# Changes to an antibody Fv modelled against a bacterial DUF4160 domain-containing protein

Target sequence: MAKVLREQGFRAVVYPNDHRPAHVHVIEAESEAVFDLHCPGGPPALRENYGFSRQDLRKIETILSRQITDICERWRAIHGAA

Starting antibody: VH: EVQLVESGGGLVQPGGSLRLSCATSGYTSNIVYTHWVRQAPGKGLEWVASIDTYDGETNYNQRFKGRFTISLDKSKRTAYLQMNSLRAEDTAVYYCASEDADGNSYWGQGTLVTVSS VL: DIQMTQSPSSLSASVGDRVTITCRASQSVSLIRGKLVHWYQQKPGKAPKVLISYADKLQSGVPSRFSGSGSGTDFTLTISSLQPEDFATYYCQHDDAELWTFGQGTKVEIK

The site on this DUF4160 protein spans the N-terminus and nearby strands (Met1 to Arg11), the loop from Tyr15 to Asn17, strand residues including Ile27, Glu32 and Tyr50, and a helix bearing Arg74, Ala77 and Ile78. Antibody residues always carry the prefix VH or VL, and unprefixed residues belong to the target. Numbering is sequential along each chain.

All structures and shifts in binding described here are computed, and none has been confirmed by measurement. Each step modifies the baseline, the best design so far, and only an improvement is carried forward.

## VL Gly34 to Phe

VL Gly34, in CDR-L1, only grazes Tyr15. Engineered into the starting design, Phe is predicted to tighten binding, and this becomes the baseline. The new ring packs on Tyr15, probably burying surface that glycine leaves open. This seems to outweigh losses elsewhere, including the salt bridge from VL Asp96 to Arg11.

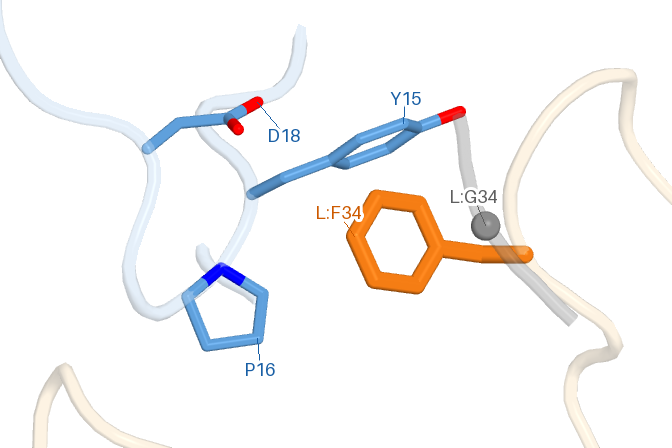
VL Gly34 to Phe beside Tyr15, Pro16 and Asp18, with the old side chain gray, the new one orange and target residues blue. Dashes in these pictures mark polar contacts in a single prediction; the description keeps to bonds found in a majority of the models.

## VH Asp52 to Tyr

In the baseline, VH Asp52 of CDR-H2 forms a salt bridge with Arg74. With Tyr here, predicted binding deteriorates sharply. The complex cannot be placed reliably, so the cause is uncertain, but both the lost charge and the added bulk are plausible.

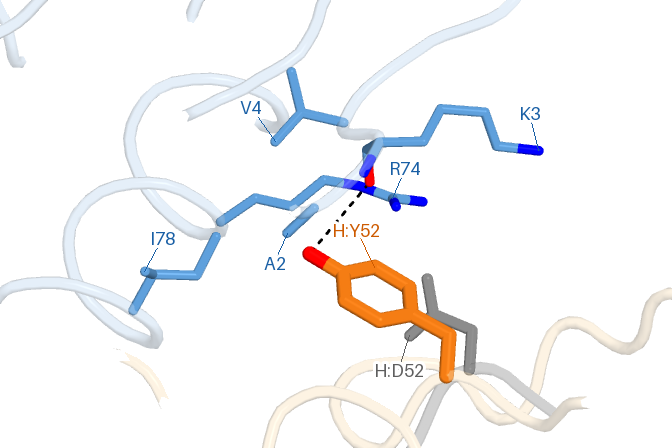
VH Asp52 to Tyr, with Lys3, Arg74 and Ile78.

## VL Ile32 to Arg

VL Ile32 packs on Glu32 and Tyr50, and its backbone hydrogen-bonds to Glu32. Our model suggests that Arg enhances recognition of the target, and it joins the baseline. Arginine keeps both packing contacts but not the hydrogen bond. Elsewhere, VL Ala97 gains Ala2, and VL Glu98 trades a salt bridge with Lys3 for one with Arg11. A positive charge may suit the neighbourhood of acidic Glu32, although no salt bridge to it appears.

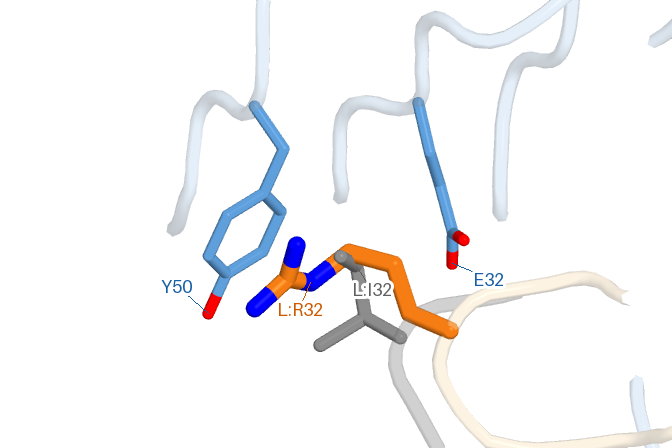
VL Ile32 to Arg, with Glu32 and Tyr50.

## VH Ser29 to Gly

VH Ser29, in CDR-H1, lies just within reach of Ala77. Introduced into the baseline, Gly is expected to leave binding about the same, so it is set aside. It only brushes Ala77 and Ala81, suggesting that the serine side chain contributes little.

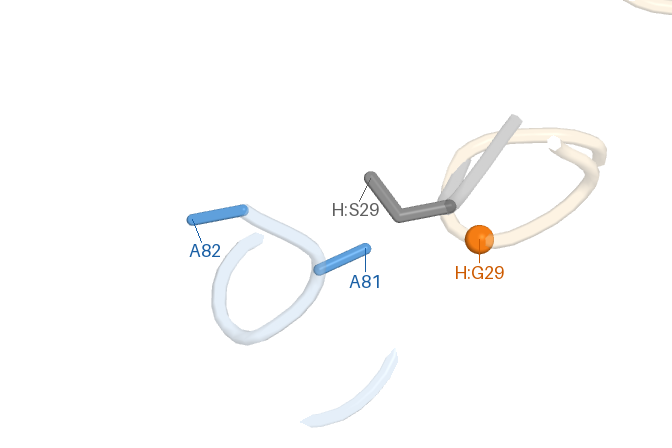
VH Ser29 to Gly, with Ala81 and Ala82.

## VL Tyr54 to Ile

VL Tyr54, in CDR-L2, packs on Pro16 and hydrogen-bonds to the Met1 backbone. Relative to the baseline, computed binding deteriorates with Ile. Isoleucine still meets Pro16 but has no hydroxyl to offer Met1. That missing bond is the likely cost, and new salt bridges from VH Asp52 and VH Asp55 to Lys3 apparently do not repay it.

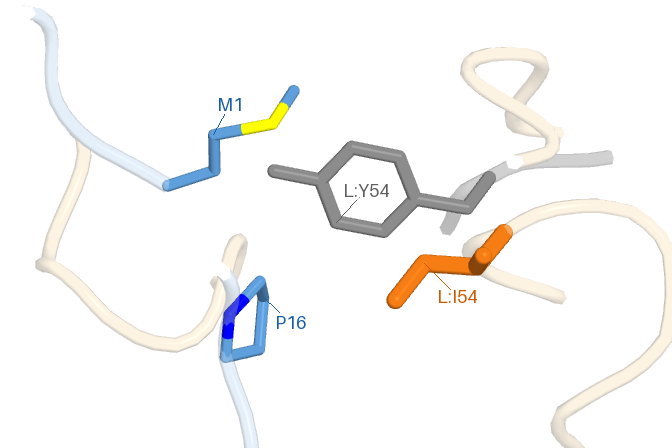
VL Tyr54 to Ile, with Met1 and Pro16.

## VL Leu31 to Asp

VL Leu31, in CDR-L1, rests against Tyr15 and Ile27. The model suggests that Asp severely hinders recognition. Aspartate hydrogen-bonds to Tyr15 but gives up both packing contacts. A short, charged side chain is probably a poor match for this hydrophobic patch, particularly with Glu32 nearby.

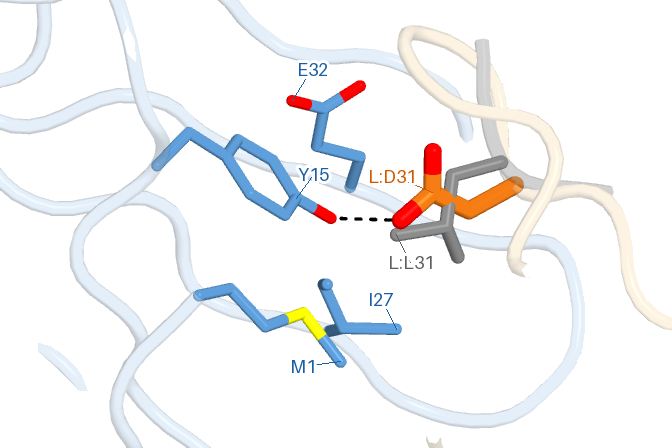
VL Leu31 to Asp, with Tyr15, Ile27 and Glu32.

## VH Ser29 to Asn

This step returns to VH Ser29 and its faint contact with Ala77. Placed in the baseline, Asn is predicted to preserve binding, and serine stays. Asparagine packs on Ala81, near the target's C-terminus, a contact that seems too peripheral to matter.

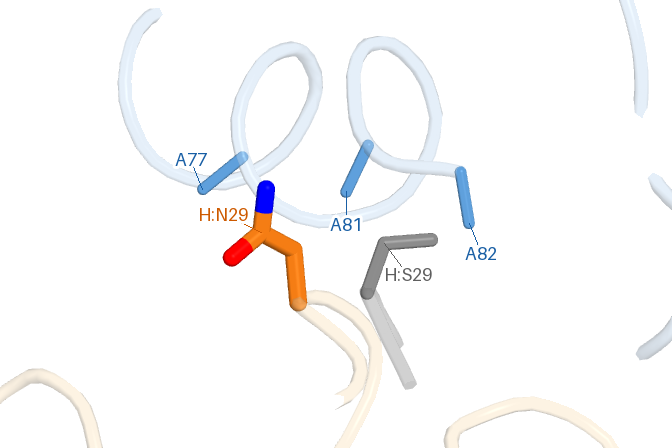
VH Ser29 to Asn, with Ala77, Ala81 and Ala82.

## VL Phe34 to Gly

VL Phe34 now packs on both Tyr15 and Pro16. On reversion to Gly, predicted binding deteriorates greatly. No dependable binding arrangement emerges, which is consistent with the first step and suggests that the ring helps seat CDR-L1 on this loop.

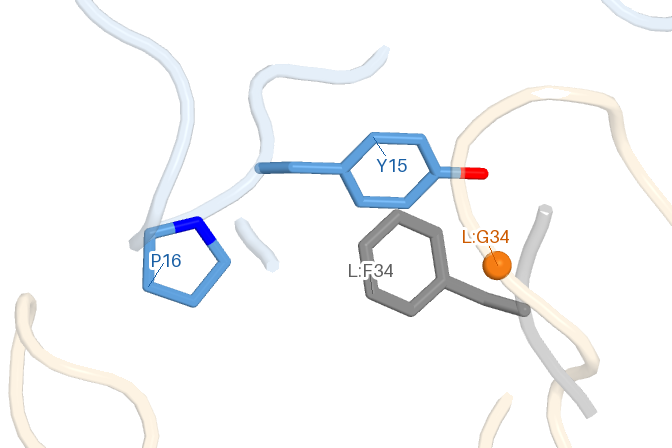
VL Phe34 to Gly, with Tyr15 and Pro16.

## VH Ser29 to Arg and VH Tyr33 to Phe

VH Ser29 skims Ala77, while VH Tyr33 packs on Ala2 and hydrogen-bonds to the Lys3 backbone. Our model suggests that Arg and Phe, respectively, together strongly hinder recognition. VH Arg29 stays marginal, and VH Phe33 makes no lasting contact. Loss of the tyrosine hydroxyl is a plausible cause, but the step does not separate the two changes.

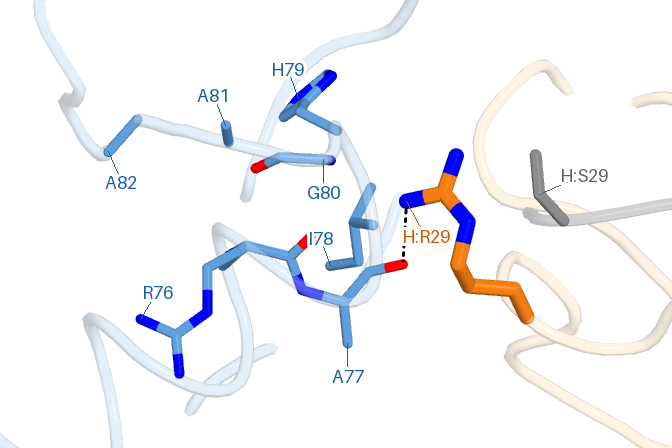
VH Ser29 to Arg, with the target stretch from Arg76 to Ala82.

## VH Asp52 to Asn

VH Asp52, the partner of Arg74, is replaced by its uncharged amide. Built into the baseline, Asn is predicted to loosen binding. It loses the salt bridge and only grazes Lys3, while VH Tyr33 and VL Ala97 slip off Ala2. Because the size hardly changes, the negative charge itself appears to matter.

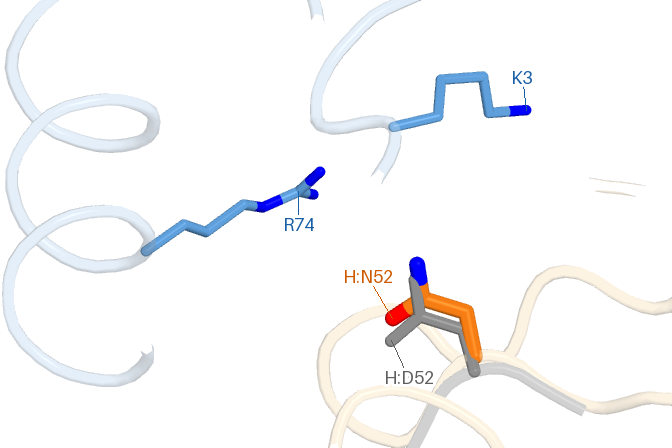
VH Asp52 to Asn, with Lys3 and Arg74.

## VH Ser29 to Gly and VH Tyr54 to Ile

VH Ser29 lightly touches Ala77, and VH Tyr54, in CDR-H2, packs on Arg74 and Ala77. With Gly and Ile in their places, computed binding improves, and both enter the baseline. VH Gly29 remains peripheral, whereas VH Ile54 packs on Ala77 and Ile78. Elsewhere, VL Asp96 regains its salt bridge with Arg11 as VL Glu98 loses its own. Since the glycine alone was neutral, isoleucine probably supplies the gain by matching the aliphatic face of the helix.

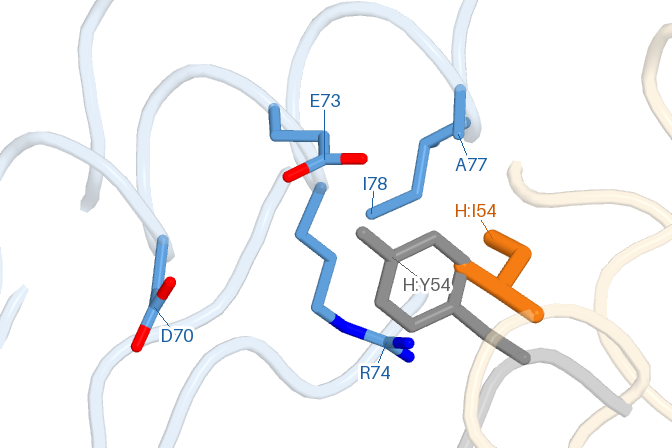
VH Tyr54 to Ile, with Arg74, Ala77 and Ile78.

## VH Tyr33 to Ser

VH Tyr33 still hydrogen-bonds to the Lys3 backbone. The model suggests that Ser greatly hinders recognition. Serine holds no stable contact, and the backbone bonds from VH Ala101 to Met1 and from VH Asp102 to Asn17 also disappear. Taken with the earlier Phe variant, this suggests a need for both a hydroxyl and the reach to deliver it.

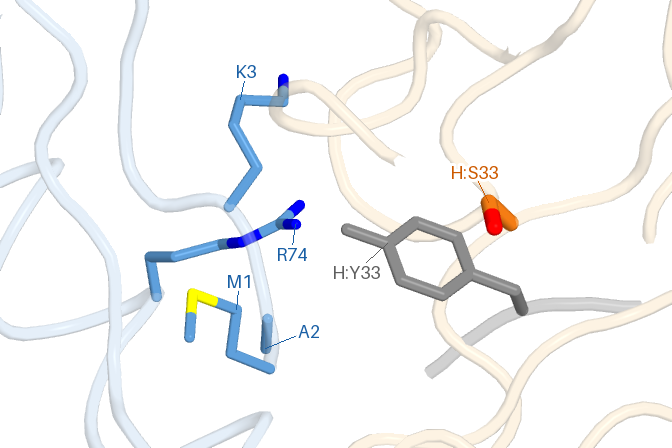
VH Tyr33 to Ser, with Met1, Ala2, Lys3 and Arg74.

## VH Asp102 to Tyr and VL Tyr54 to Leu

VH Asp102, in CDR-H3, packs on Asn17 and hydrogen-bonds to its backbone, while VL Tyr54 engages Met1 and Pro16. Engineered into the baseline together, Tyr and Leu are predicted to loosen binding severely. VH Tyr102 makes only glancing contacts, and VL Leu54 keeps just Pro16. Two hydrogen bonds to the target backbone are lost, and either or both may be responsible.

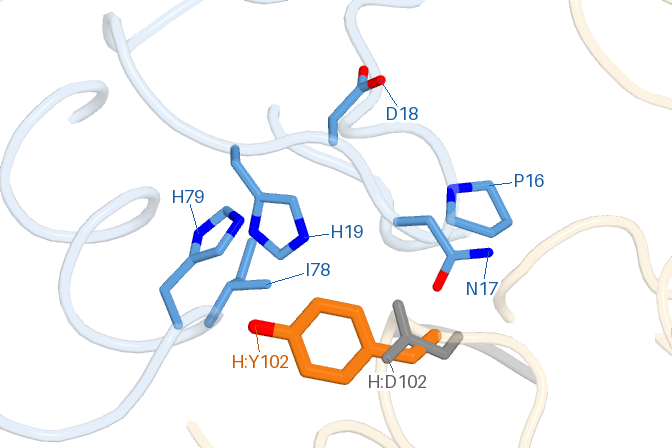
VH Asp102 to Tyr, with Pro16, Asn17, Ile78 and His79.

## VL Leu31 to Tyr

VL Leu31 continues to pack on Tyr15 and Ile27. With Tyr, predicted binding persists essentially unchanged, so leucine remains. Tyrosine keeps Ile27 and exchanges Tyr15 for Ala29, apparently an even trade amid small rearrangements elsewhere.

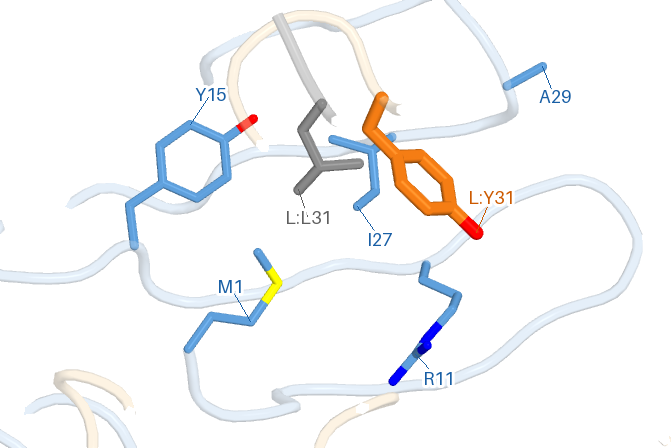
VL Leu31 to Tyr, with Tyr15, Ile27 and Ala29.

## VL Leu31 to Phe

The same leucine, against Tyr15 and Ile27, is next changed to Phe. Our model suggests that this hinders recognition. The ring packs only on Ile27, and VL Arg32 leaves Glu32. Unlike tyrosine, phenylalanine finds no replacement for Tyr15, which may account for the difference.

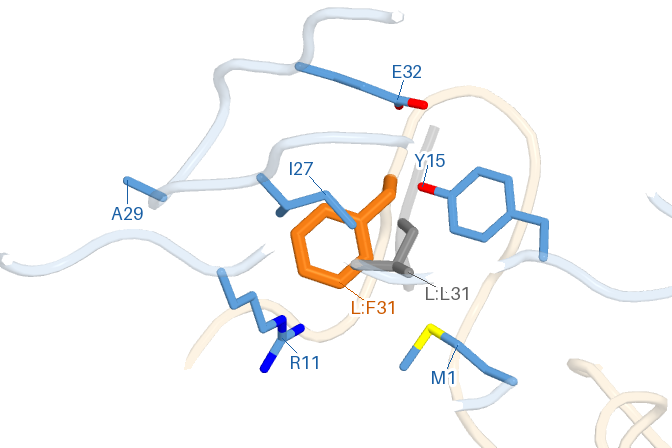
VL Leu31 to Phe, with Tyr15, Ile27, Ala29 and Glu32.

## VL Asp96 to Leu

VL Asp96, in CDR-L3, forms salt bridges with Arg6 and Arg11. Introduced into the baseline, Leu is expected to loosen binding drastically. It hardly reaches Arg11, and neighbouring VL Ala97 loses Met1 and Ala2. A hydrocarbon side chain cannot pair with the arginines, and its loop probably sits less securely as a result.

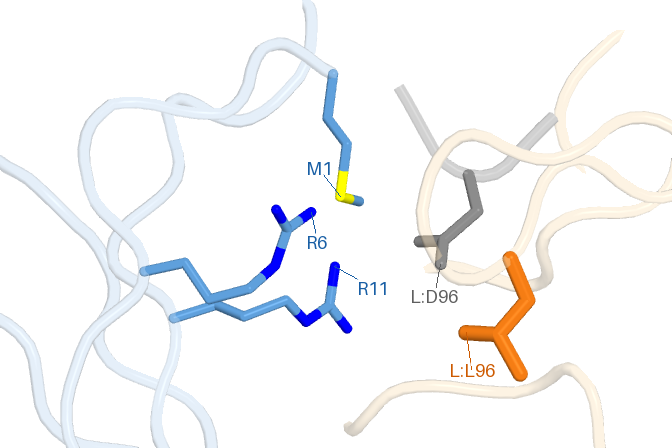
VL Asp96 to Leu, with Met1, Arg6 and Arg11.

## VH Ala101 to Met and VL Leu31 to Tyr

VH Ala101 makes a backbone-to-backbone hydrogen bond with Met1, and VL Leu31 packs on Tyr15 and Ile27. With Met and Tyr, respectively, computed binding stays about level, and neither is kept. VH Met101 packs on Met1, Ala2, Val14, Tyr15 and Ile78, and its backbone bond moves to Asn17. VL Tyr31 packs on Ile27, Ala29 and Glu32 and hydrogen-bonds to Arg11 and the Ala29 backbone. However, VH Asp102 loses Asn17, so the added contacts may merely offset those displaced.

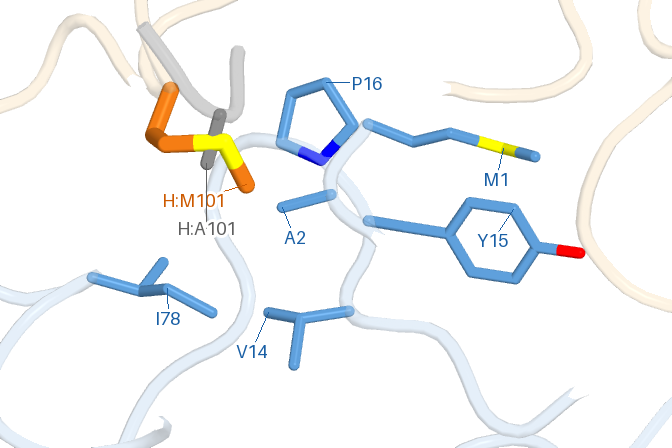
VH Ala101 to Met, with Met1, Ala2, Val14, Tyr15 and Ile78.

## The resulting design and the target's preferences

The best design carries VL Gly34 to Phe, VL Ile32 to Arg, VH Ser29 to Gly and VH Tyr54 to Ile. It is predicted to bind far better than the starting antibody, with moderate confidence in the modelled interface.

Final antibody: VH: EVQLVESGGGLVQPGGSLRLSCATSGYTGNIVYTHWVRQAPGKGLEWVASIDTIDGETNYNQRFKGRFTISLDKSKRTAYLQMNSLRAEDTAVYYCASEDADGNSYWGQGTLVTVSS VL: DIQMTQSPSSLSASVGDRVTITCRASQSVSLRRFKLVHWYQQKPGKAPKVLISYADKLQSGVPSRFSGSGSGTDFTLTISSLQPEDFATYYCQHDDAELWTFGQGTKVEIK

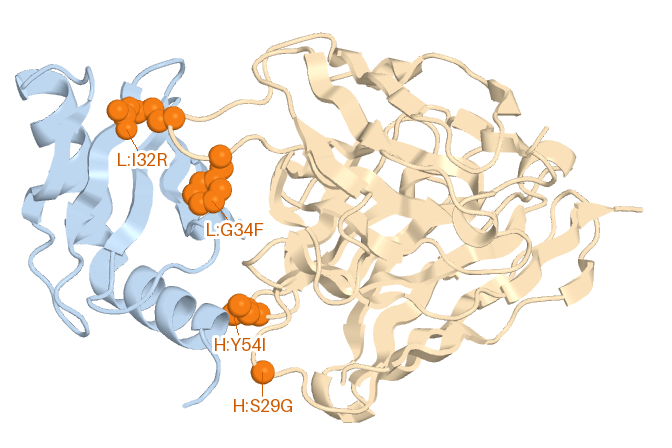
The whole final complex, with the target pale blue, the antibody pale orange and side chains that differ from the start as orange spheres.

The predictions favor hydrophobic side chains fitted to each patch: an aromatic ring at VL 34 on Tyr15 and Pro16, leucine at VL 31 on Tyr15 and Ile27 (or tyrosine, which fares similarly), and probably isoleucine at VH 54 on Ala77 and Ile78. They also favor complementary charge, with aspartate at VH 52 for Arg74, aspartate at VL 96 for Arg6 and Arg11, and arginine at VL 32 beside Glu32 and Tyr50. Tyrosines at VH 33 and VL 54 are preferred, apparently for their hydrogen bonds to the target's N-terminal backbone. VH Asp102 may serve similarly at Asn17, although it was never changed alone, and VH 29 tolerates serine, glycine or asparagine.

The predictions argue against neutralizing the aspartates at VH 52 and VL 96, removing the ring at VL 34, replacing the tyrosines at VH 33 and VL 54, or placing aspartate or phenylalanine at VL 31.